A surface built largely from loops and strands poses a mixed problem: a binder must cover its nonpolar side chains without stranding the backbone groups and charges among them. Small ribosomal subunit protein uS8, from the Patescibacteria group, presented such a site to a nanobody. All structures and binding effects described here were computed, and none was measured.

The target sequence: MSLSDPLGDMIARIKNGYMARKIDVEIPYSGVKEALALVLKRYKYVGEVATNESKRKFTIKLLYNQSKPAITEISRISKPGLRQYAGIRDLGKFQSGLGFLILSTPKGIKTHIEAKKEKVGGELICRIW

The starting nanobody: QVQLVESGGGLVQAGGSLRLSCAASGFTFRIPGMAWYRQAPGKEREWVAAIILGPDITRYADSVKGRFTISRDNAKNTVYLQMNSLKPEDTAVYYCNVKVKIGPNKYKDYWGQGTQVTVSA

Folding the sequences together gives this model.
């Protein structure tokens, strides 16, 4: 039986890993989870993302700067029981100067800044900073 | 009582430099980070730079990357914006901002009064 919120589970594993000061976390593989992880890596919220073909899992290295987690806050927005979306017009209203909203868009997983530049809307996955 | 106080603005010739400061006081909790915005006459306020206090992760708007540097001192409630290679289009009132979480996906913004930066040709 699959989790009802696989992206929420991934977010929780990362958040719990930082709270426990782990070196890395393991995540059950899926394409959308890997895409989210690569966005987090691109913005230095996490480190290396490594997938082992034989295990159907991937590992995310956690980053610490001056002994502090690279993620200060990560919060799930859209949930299976209550989906939340942002259109192109809504993207200009977000003032997330400390961090990002992350969306699932037709062009892939994007920050709200990237989505606005690429003129796509999507489902609001999380807020991170 | 919460206060954000910007300082360091002024008049400078194109190509020059200025260093802005933002001091935060009156917060009863640890400030998660600070950001700089600016607003030119007749334009919308725009984000310039941010720093997440703790890991000291910095981010910049494309228009200022390579020219502006946000930093902090070890007192932890003061941040700086070093502005190099200033251009006339950088002329604006610069505002300091603190954003704090007050609930699930709910945030409150605190703003300073602003400091004027004028870059002459």
């Amino acid at each position: 039986m699959s989790l009802s919120d696989p992206l929420g589970d991934m977010i929780a594993r990362i958040k719990n890993g930082y709270m426990a000061r782990k070196i890395d976390v393991e995540i059950p593989y899926s394409g959308v989870k890997e895409a989210l992880a690569l966005v987090l890596k691109r913005y230095k919220y996490v480190g290396e993302v490594a997938t082992n073909e034989s295990k159907r899992k991937f590992t995310i290295k956690l980053l610490y700067n001056q002994s502090k987690p690279a993620i200060t806050e990560i919060s799930r927005i859209s949930k299976p029981g209550l989906r939340q979306y942002a259109g192109i017009r809504d993207l200009g209203k977000f003032q997330s100067g400390l961090g990002f909203l992350i969306l699932s868009t037709p062009k892939g997983i994007k920050t709200h800044i990237e989505a606005k530049k690429e003129k796509v809307g999507g489902e609001l996955i999380c807020r991170i900073w | 009582q919460v206060q954000l106080v910007e300082s360091g603005g002024g008049l400078v010739q194109a190509g020059g430099s200025l260093r802005l400061s933002c001091a935060a006081s009156g917060f009863t909790f640890r400030i998660p980070g600070m950001a700089w915005y600016r607003q030119a006459p007749g334009k919308e306020r725009e984000w310039v730079a941010a720093i997440i206090l703790g890991p000291d992760i910095t981010r910049y708007a494309d228009s200022v990357k390579g020219r502006f540097t946000i930093s902090r001192d070890n007192a932890k409630n003061t941040v700086y914006l070093q502005m190099n290679s200033l251009k006339p289009e950088d002329t604006a009132v610069y505002y300091c901002n603190v954003k704090v979480k007050i609930g699930p996906n709910k945030y409150k913004d605190y703003w300073g009064q602003g400091t004027q930066v004028t870059v002459s040709a």

Numbering ran sequentially along each chain, following no antibody convention. Initially, the binder's CDR2 placed Ala50 and Ile52 against target Leu98, and Arg59 against target Tyr45. Pro32 in CDR1 met target Trp129, while Lys101 in CDR3 formed a salt bridge with target Glu73.

The first variant, with asparagine in place of Ala50 and leucine in place of Pro55, was predicted to impair binding. No reliable pose emerged. A polar amide may have suited target Leu98 poorly, or CDR2 may have needed the rigidity of proline, which had only grazed the target.

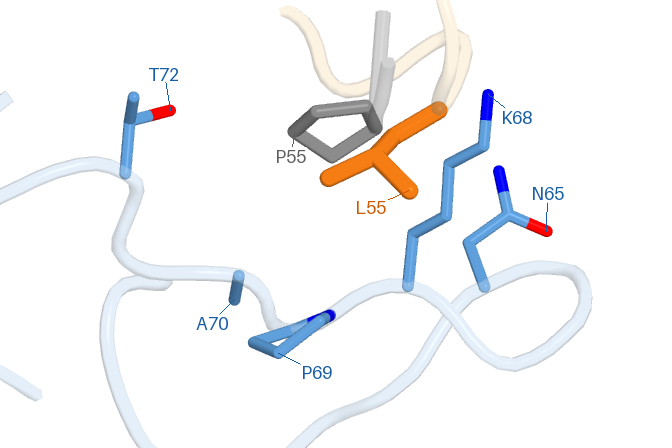
Leucine in place of Pro55 near target Asn65, Lys68 and Pro69, with the old side chain gray, the new one orange and target residues blue. Throughout, dashed lines are the polar contacts of just the one model drawn; the text goes by what most predictions agree on, which may be fewer bonds.

With asparagine in place of Asp56 and leucine in place of Ile57, the modelled interface improved. The pose shifted, and position 57 left target Ala70 for Tyr43 and Phe100, aromatic partners well suited to leucine. Asn56 made no lasting contact. Binder Ile52 also reached Phe100, Pro55 settled against target Lys44, and the Gly54 backbone hydrogen-bonded to target Asn65. These gains apparently outweighed contacts lost by binder Ala50, Arg59 and Lys99, and the variant became the running best.

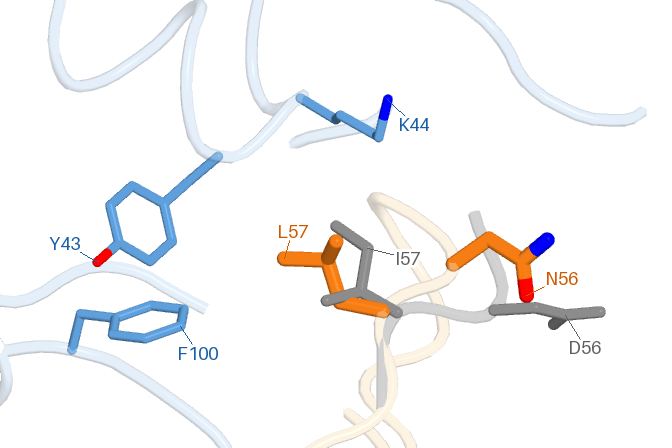
Asparagine in place of Asp56 and leucine in place of Ile57, with target Tyr43, Lys44 and Phe100 and the old binder superimposed on the new pose.

Tyrosine in place of Ala50, together with tryptophan in place of Ile52, was predicted to impair binding severely. Alanine had skimmed target Gly97 and Leu98, and isoleucine had rested on Phe100. Two large rings probably crowded this patch, although no dependable pose was available to show it.

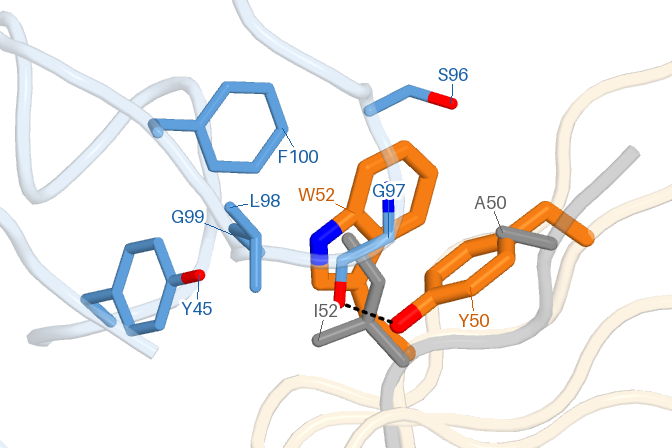
Tyrosine in place of Ala50 and tryptophan in place of Ile52, with target Gly97, Leu98 and Phe100.

The modelled interface deteriorated sharply with lysine in place of Gly54 and serine in place of Tyr107, and the pose became uncertain. In the running best, this CDR3 tyrosine hydrogen-bonded to target Glu73 and lay against Glu73 and Trp129. Serine was presumably too small to cover them, while lysine may have disturbed the backbone bond to target Asn65.

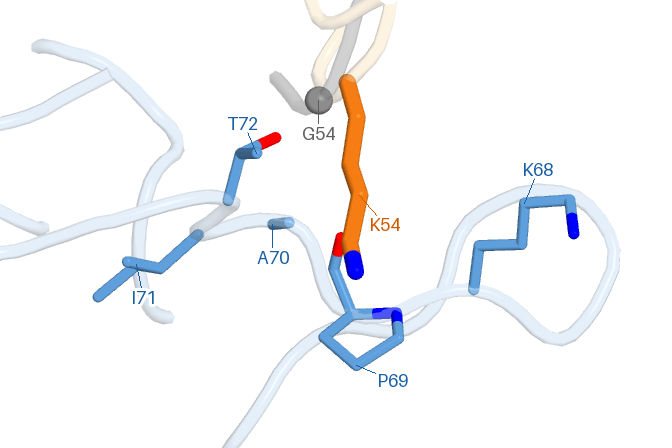
Lysine in place of Gly54, overlaid on the earlier pose near target Lys68, Pro69 and Ala70.

Valine in place of Ile52 with phenylalanine in place of Gly54 was predicted to impair binding greatly. The binder could not be placed with confidence. The pair shortened a side chain touching target Phe100 and added bulk beside target Asn65, and either change could have been responsible.

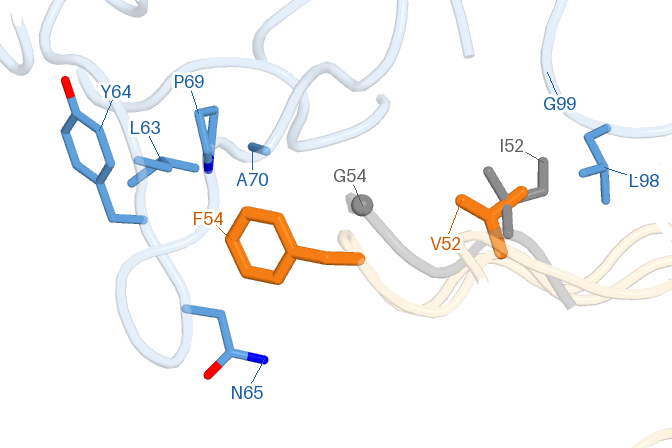
Valine in place of Ile52 and phenylalanine in place of Gly54, with target Asn65, Ala70 and Leu98.

In CDR3, valine in place of Ile102 and phenylalanine in place of Tyr107 were together predicted to improve binding. Position 102 had no steady partner before or after. Phenylalanine gave up the hydrogen bond to target Glu73 but kept the ring against Glu73 and Trp129, suggesting that the hydroxyl was dispensable. Binder Arg30 also gained a hydrogen bond to the backbone of target Pro69. Both substitutions were carried forward.

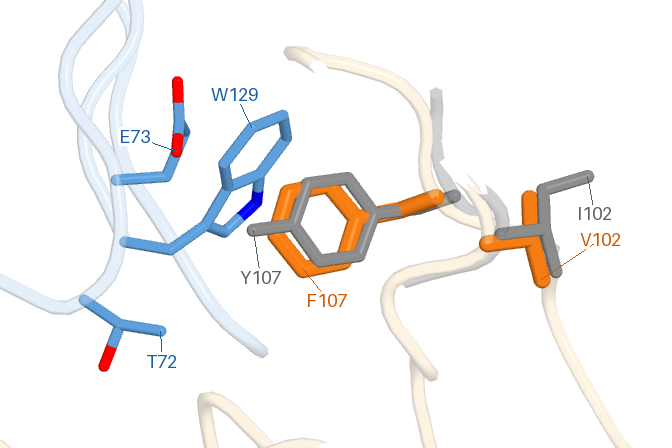
Valine in place of Ile102 and phenylalanine in place of Tyr107, with target Thr72, Glu73 and Trp129.

With lysine in place of Gly33 and tyrosine in place of Pro55, the modelled interface deteriorated markedly. Glycine had lain at the edge of target Leu98, and proline had fitted against target Lys44 and Tyr45. No credible pose remained, perhaps because one or both sites lacked room.

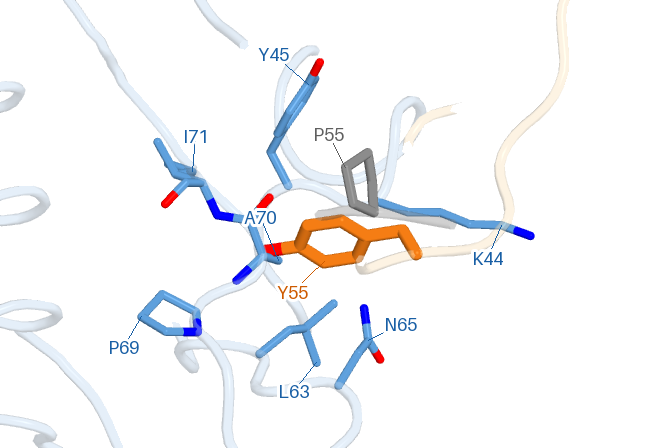
Tyrosine in place of Pro55, overlaid on the earlier pose near target Lys44, Tyr45 and Asn65.

A CDR1 variant with threonine in place of Arg30 and tyrosine in place of Pro32 was predicted to impair binding severely, and its placement was unresolved. Arginine had reached target Lys68 and the Pro69 backbone, a span probably beyond threonine. Tyrosine may also have been too large for proline's seat on target Thr72 and Trp129.

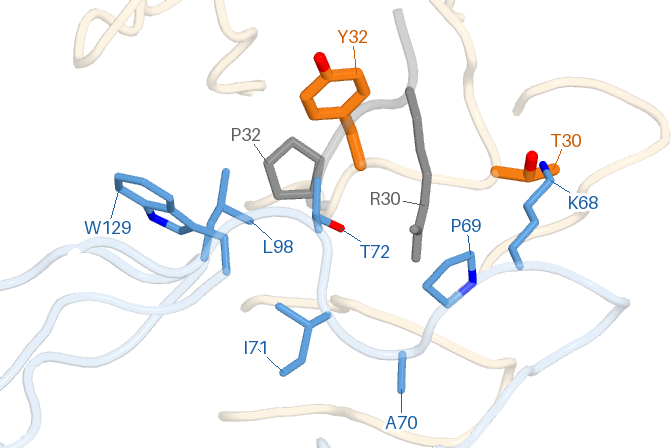
Threonine in place of Arg30 and tyrosine in place of Pro32, overlaid on the earlier pose near target Lys68, Pro69, Thr72 and Trp129.

Lysine in place of Arg59 was predicted to impair binding. Arginine had lain on target Phe100 and hydrogen-bonded to the Gly97 backbone. Lysine kept both contacts and added bonds to the target backbone at Ser96 and Gly99, while binder Asp62 gained a salt bridge to target Lys116. However, binder Ala35 and Lys99 lost their hold on target Leu98, and binder Lys101 approached the like charge of target Lys15. Those costs may have exceeded the polar gains.

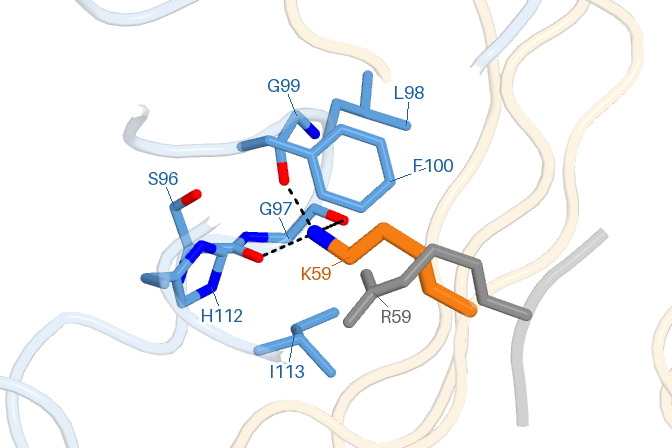
Lysine in place of Arg59, with target Ser96, Gly97, Gly99 and Phe100.

The modelled interface deteriorated with leucine in place of Ile52. The isomer still touched target Leu98 and Phe100 and added Gly99, but binder Lys99 again parted from Leu98. Moving the side-chain branch may have unsettled the packing around that target leucine.

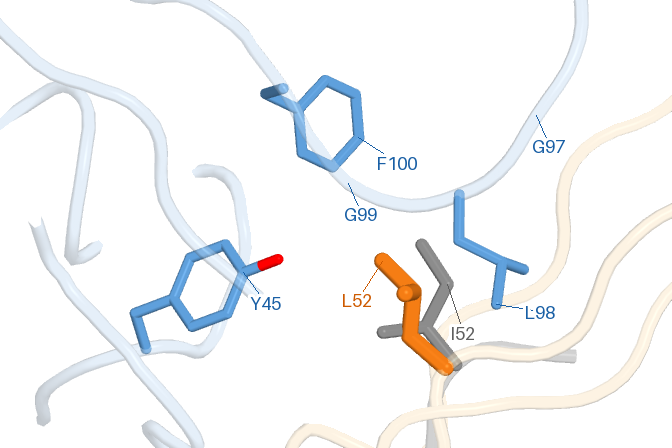
Leucine in place of Ile52, with target Leu98, Gly99 and Phe100.

Histidine in place of Asn56 was predicted to impair binding greatly. Asparagine had only brushed target Asn65, and histidine brushed Asn65 and Gln66, so local contacts explained little. The whole pose shifted, however. Binder Tyr37 and Ala50 gained contacts, while Arg30, Ala35 and Ile52 lost theirs with target Pro69, Leu98 and Phe100, respectively.

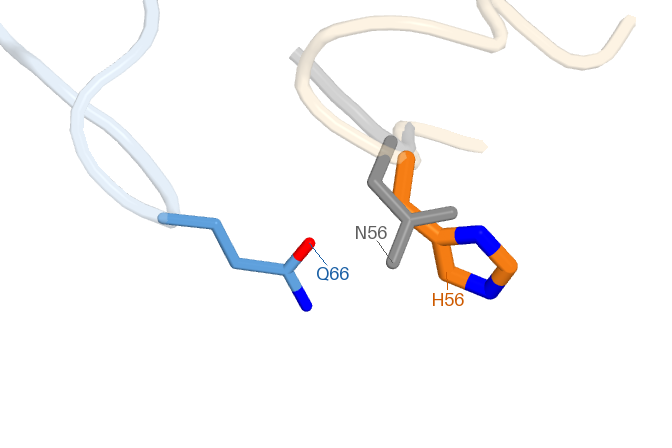
Histidine in place of Asn56 near target Gln66, with the old binder superimposed on the new pose.

With aspartate in place of Gly54, the modelled interface deteriorated sharply and no trustworthy pose remained. Here a change at position 54 was sufficient alone. Glycine's small size or conformational freedom probably allowed its backbone to reach target Asn65.

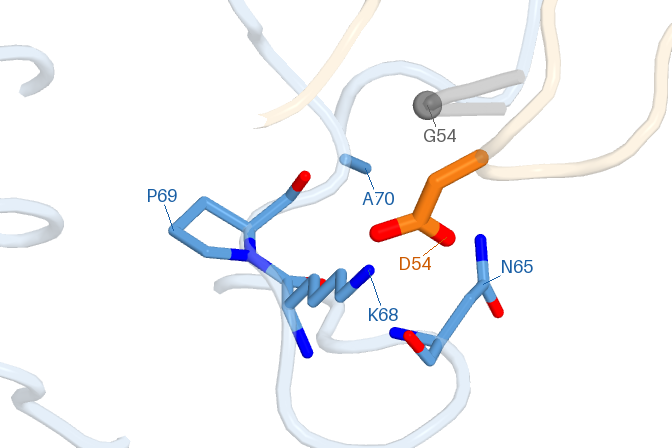
Aspartate in place of Gly54, overlaid on the earlier pose near target Asn65, Lys68 and Ala70.

Isoleucine in place of Pro32 was predicted to improve binding. It lost contact with target Thr72 but stayed on Trp129, whose indole suited a nonpolar neighbor. In CDR3, Lys101 gained a hydrogen bond to the target's Thr72 backbone, and the Asn105 backbone gained one to target Glu73, so the benefit may have been partly indirect. This variant became the running best.

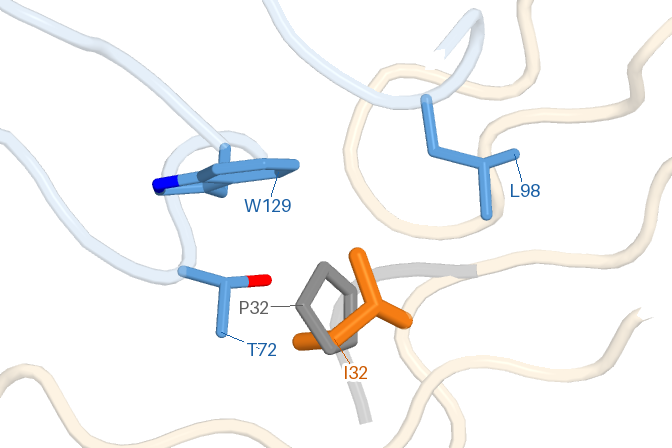
Isoleucine in place of Pro32, with target Thr72, Leu98 and Trp129.

Threonine in place of both Pro55 and Arg59 made the modelled interface deteriorate severely, leaving the pose in doubt. Proline's fit against target Lys44 and Tyr45 may have been missed, and threonine was probably too short to bridge target Gly97 and Phe100 as arginine had.

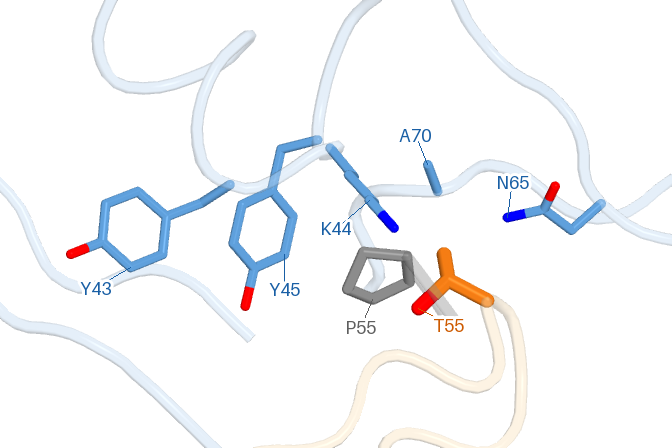
Threonine in place of Pro55, overlaid on the earlier pose near target Tyr43, Lys44 and Tyr45.

Glutamine in place of Gly33 with valine in place of Gly54 was predicted to impair binding markedly. Glutamine hydrogen-bonded to the backbone of target Gly97, but binder Arg59 lost its bond there, as did Asn105 with target Glu73. Valine leaned on target Asn65 and Ala70 without glycine's backbone bond. The added contacts apparently could not replace the old ones.

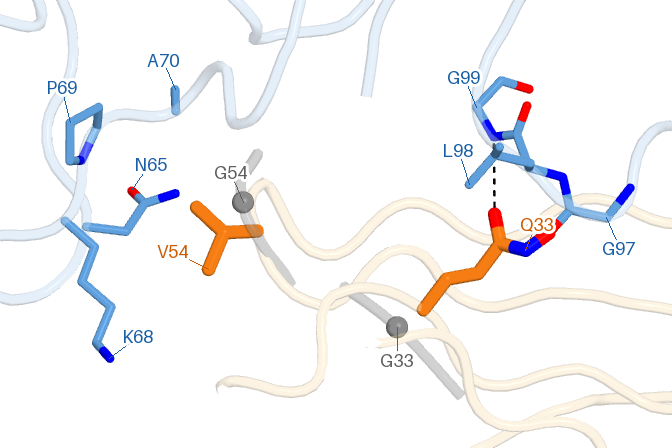
Glutamine in place of Gly33 and valine in place of Gly54, with target Asn65, Ala70 and Gly97.

With threonine in place of Gly33 and valine in place of Ile52, the modelled interface deteriorated greatly. Threonine scarcely reached target Gly97. Whereas isoleucine had nestled against target Leu98 and Phe100, valine only skimmed Tyr45 and Phe100, suggesting an underfilled patch. Binder Arg59 also lost its bond to target Gly97, and Phe107 its contact with target Glu73.

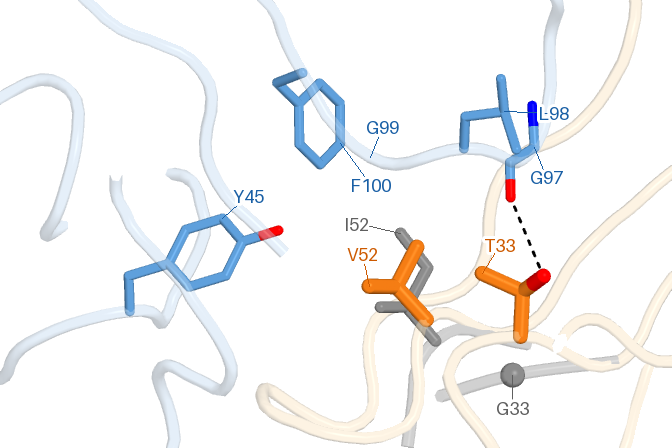
Threonine in place of Gly33 and valine in place of Ile52, with target Tyr45, Gly97, Leu98 and Phe100.

The best design overall carried Ile32, Asn56, Leu57, Val102 and Phe107. Its interface was modelled with confidence, and it was predicted to bind far better than the starting nanobody.

Its sequence: QVQLVESGGGLVQAGGSLRLSCAASGFTFRIIGMAWYRQAPGKEREWVAAIILGPNLTRYADSVKGRFTISRDNAKNTVYLQMNSLKPEDTAVYYCNVKVKVGPNKFKDYWGQGTQVTVSA

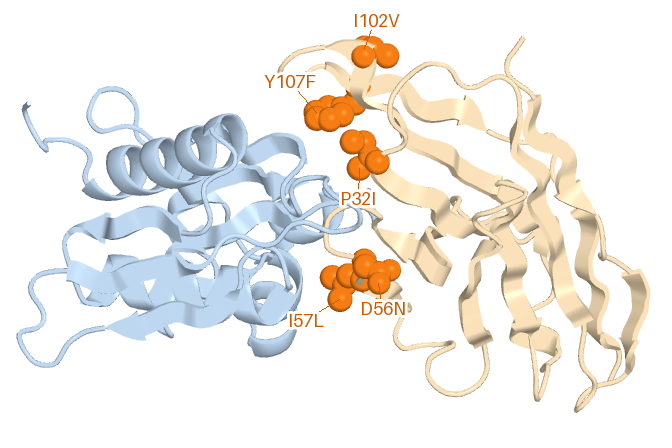
The whole final complex, with the target pale blue, the binder pale orange and side chains that differ from the start as orange spheres.

The predictions favored closely fitted nonpolar cover for target Leu98, Phe100 and Trp129. On the binder, this meant isoleucine at 52 across Leu98 and Phe100, leucine at 57 on Phe100, Ala35 and Lys99 against Leu98, and isoleucine at 32 with an aromatic ring at 107 on Trp129. Around these, they favored binder Arg30 and Arg59 reaching the target backbone, Lys101 and Asn105 pairing with target Glu73, and a CDR2 retaining Gly54, Pro55 and Asn56. They disfavored a side chain at 54, leucine at 52, histidine at 56 and lysine at 59. Larger residues at 33 and 50 and replacements for Pro55 also fared poorly, though these were tried only in pairs. Extra hydrogen bonds brought no predicted benefit when established contacts around target Gly97 and Leu98 were lost in exchange.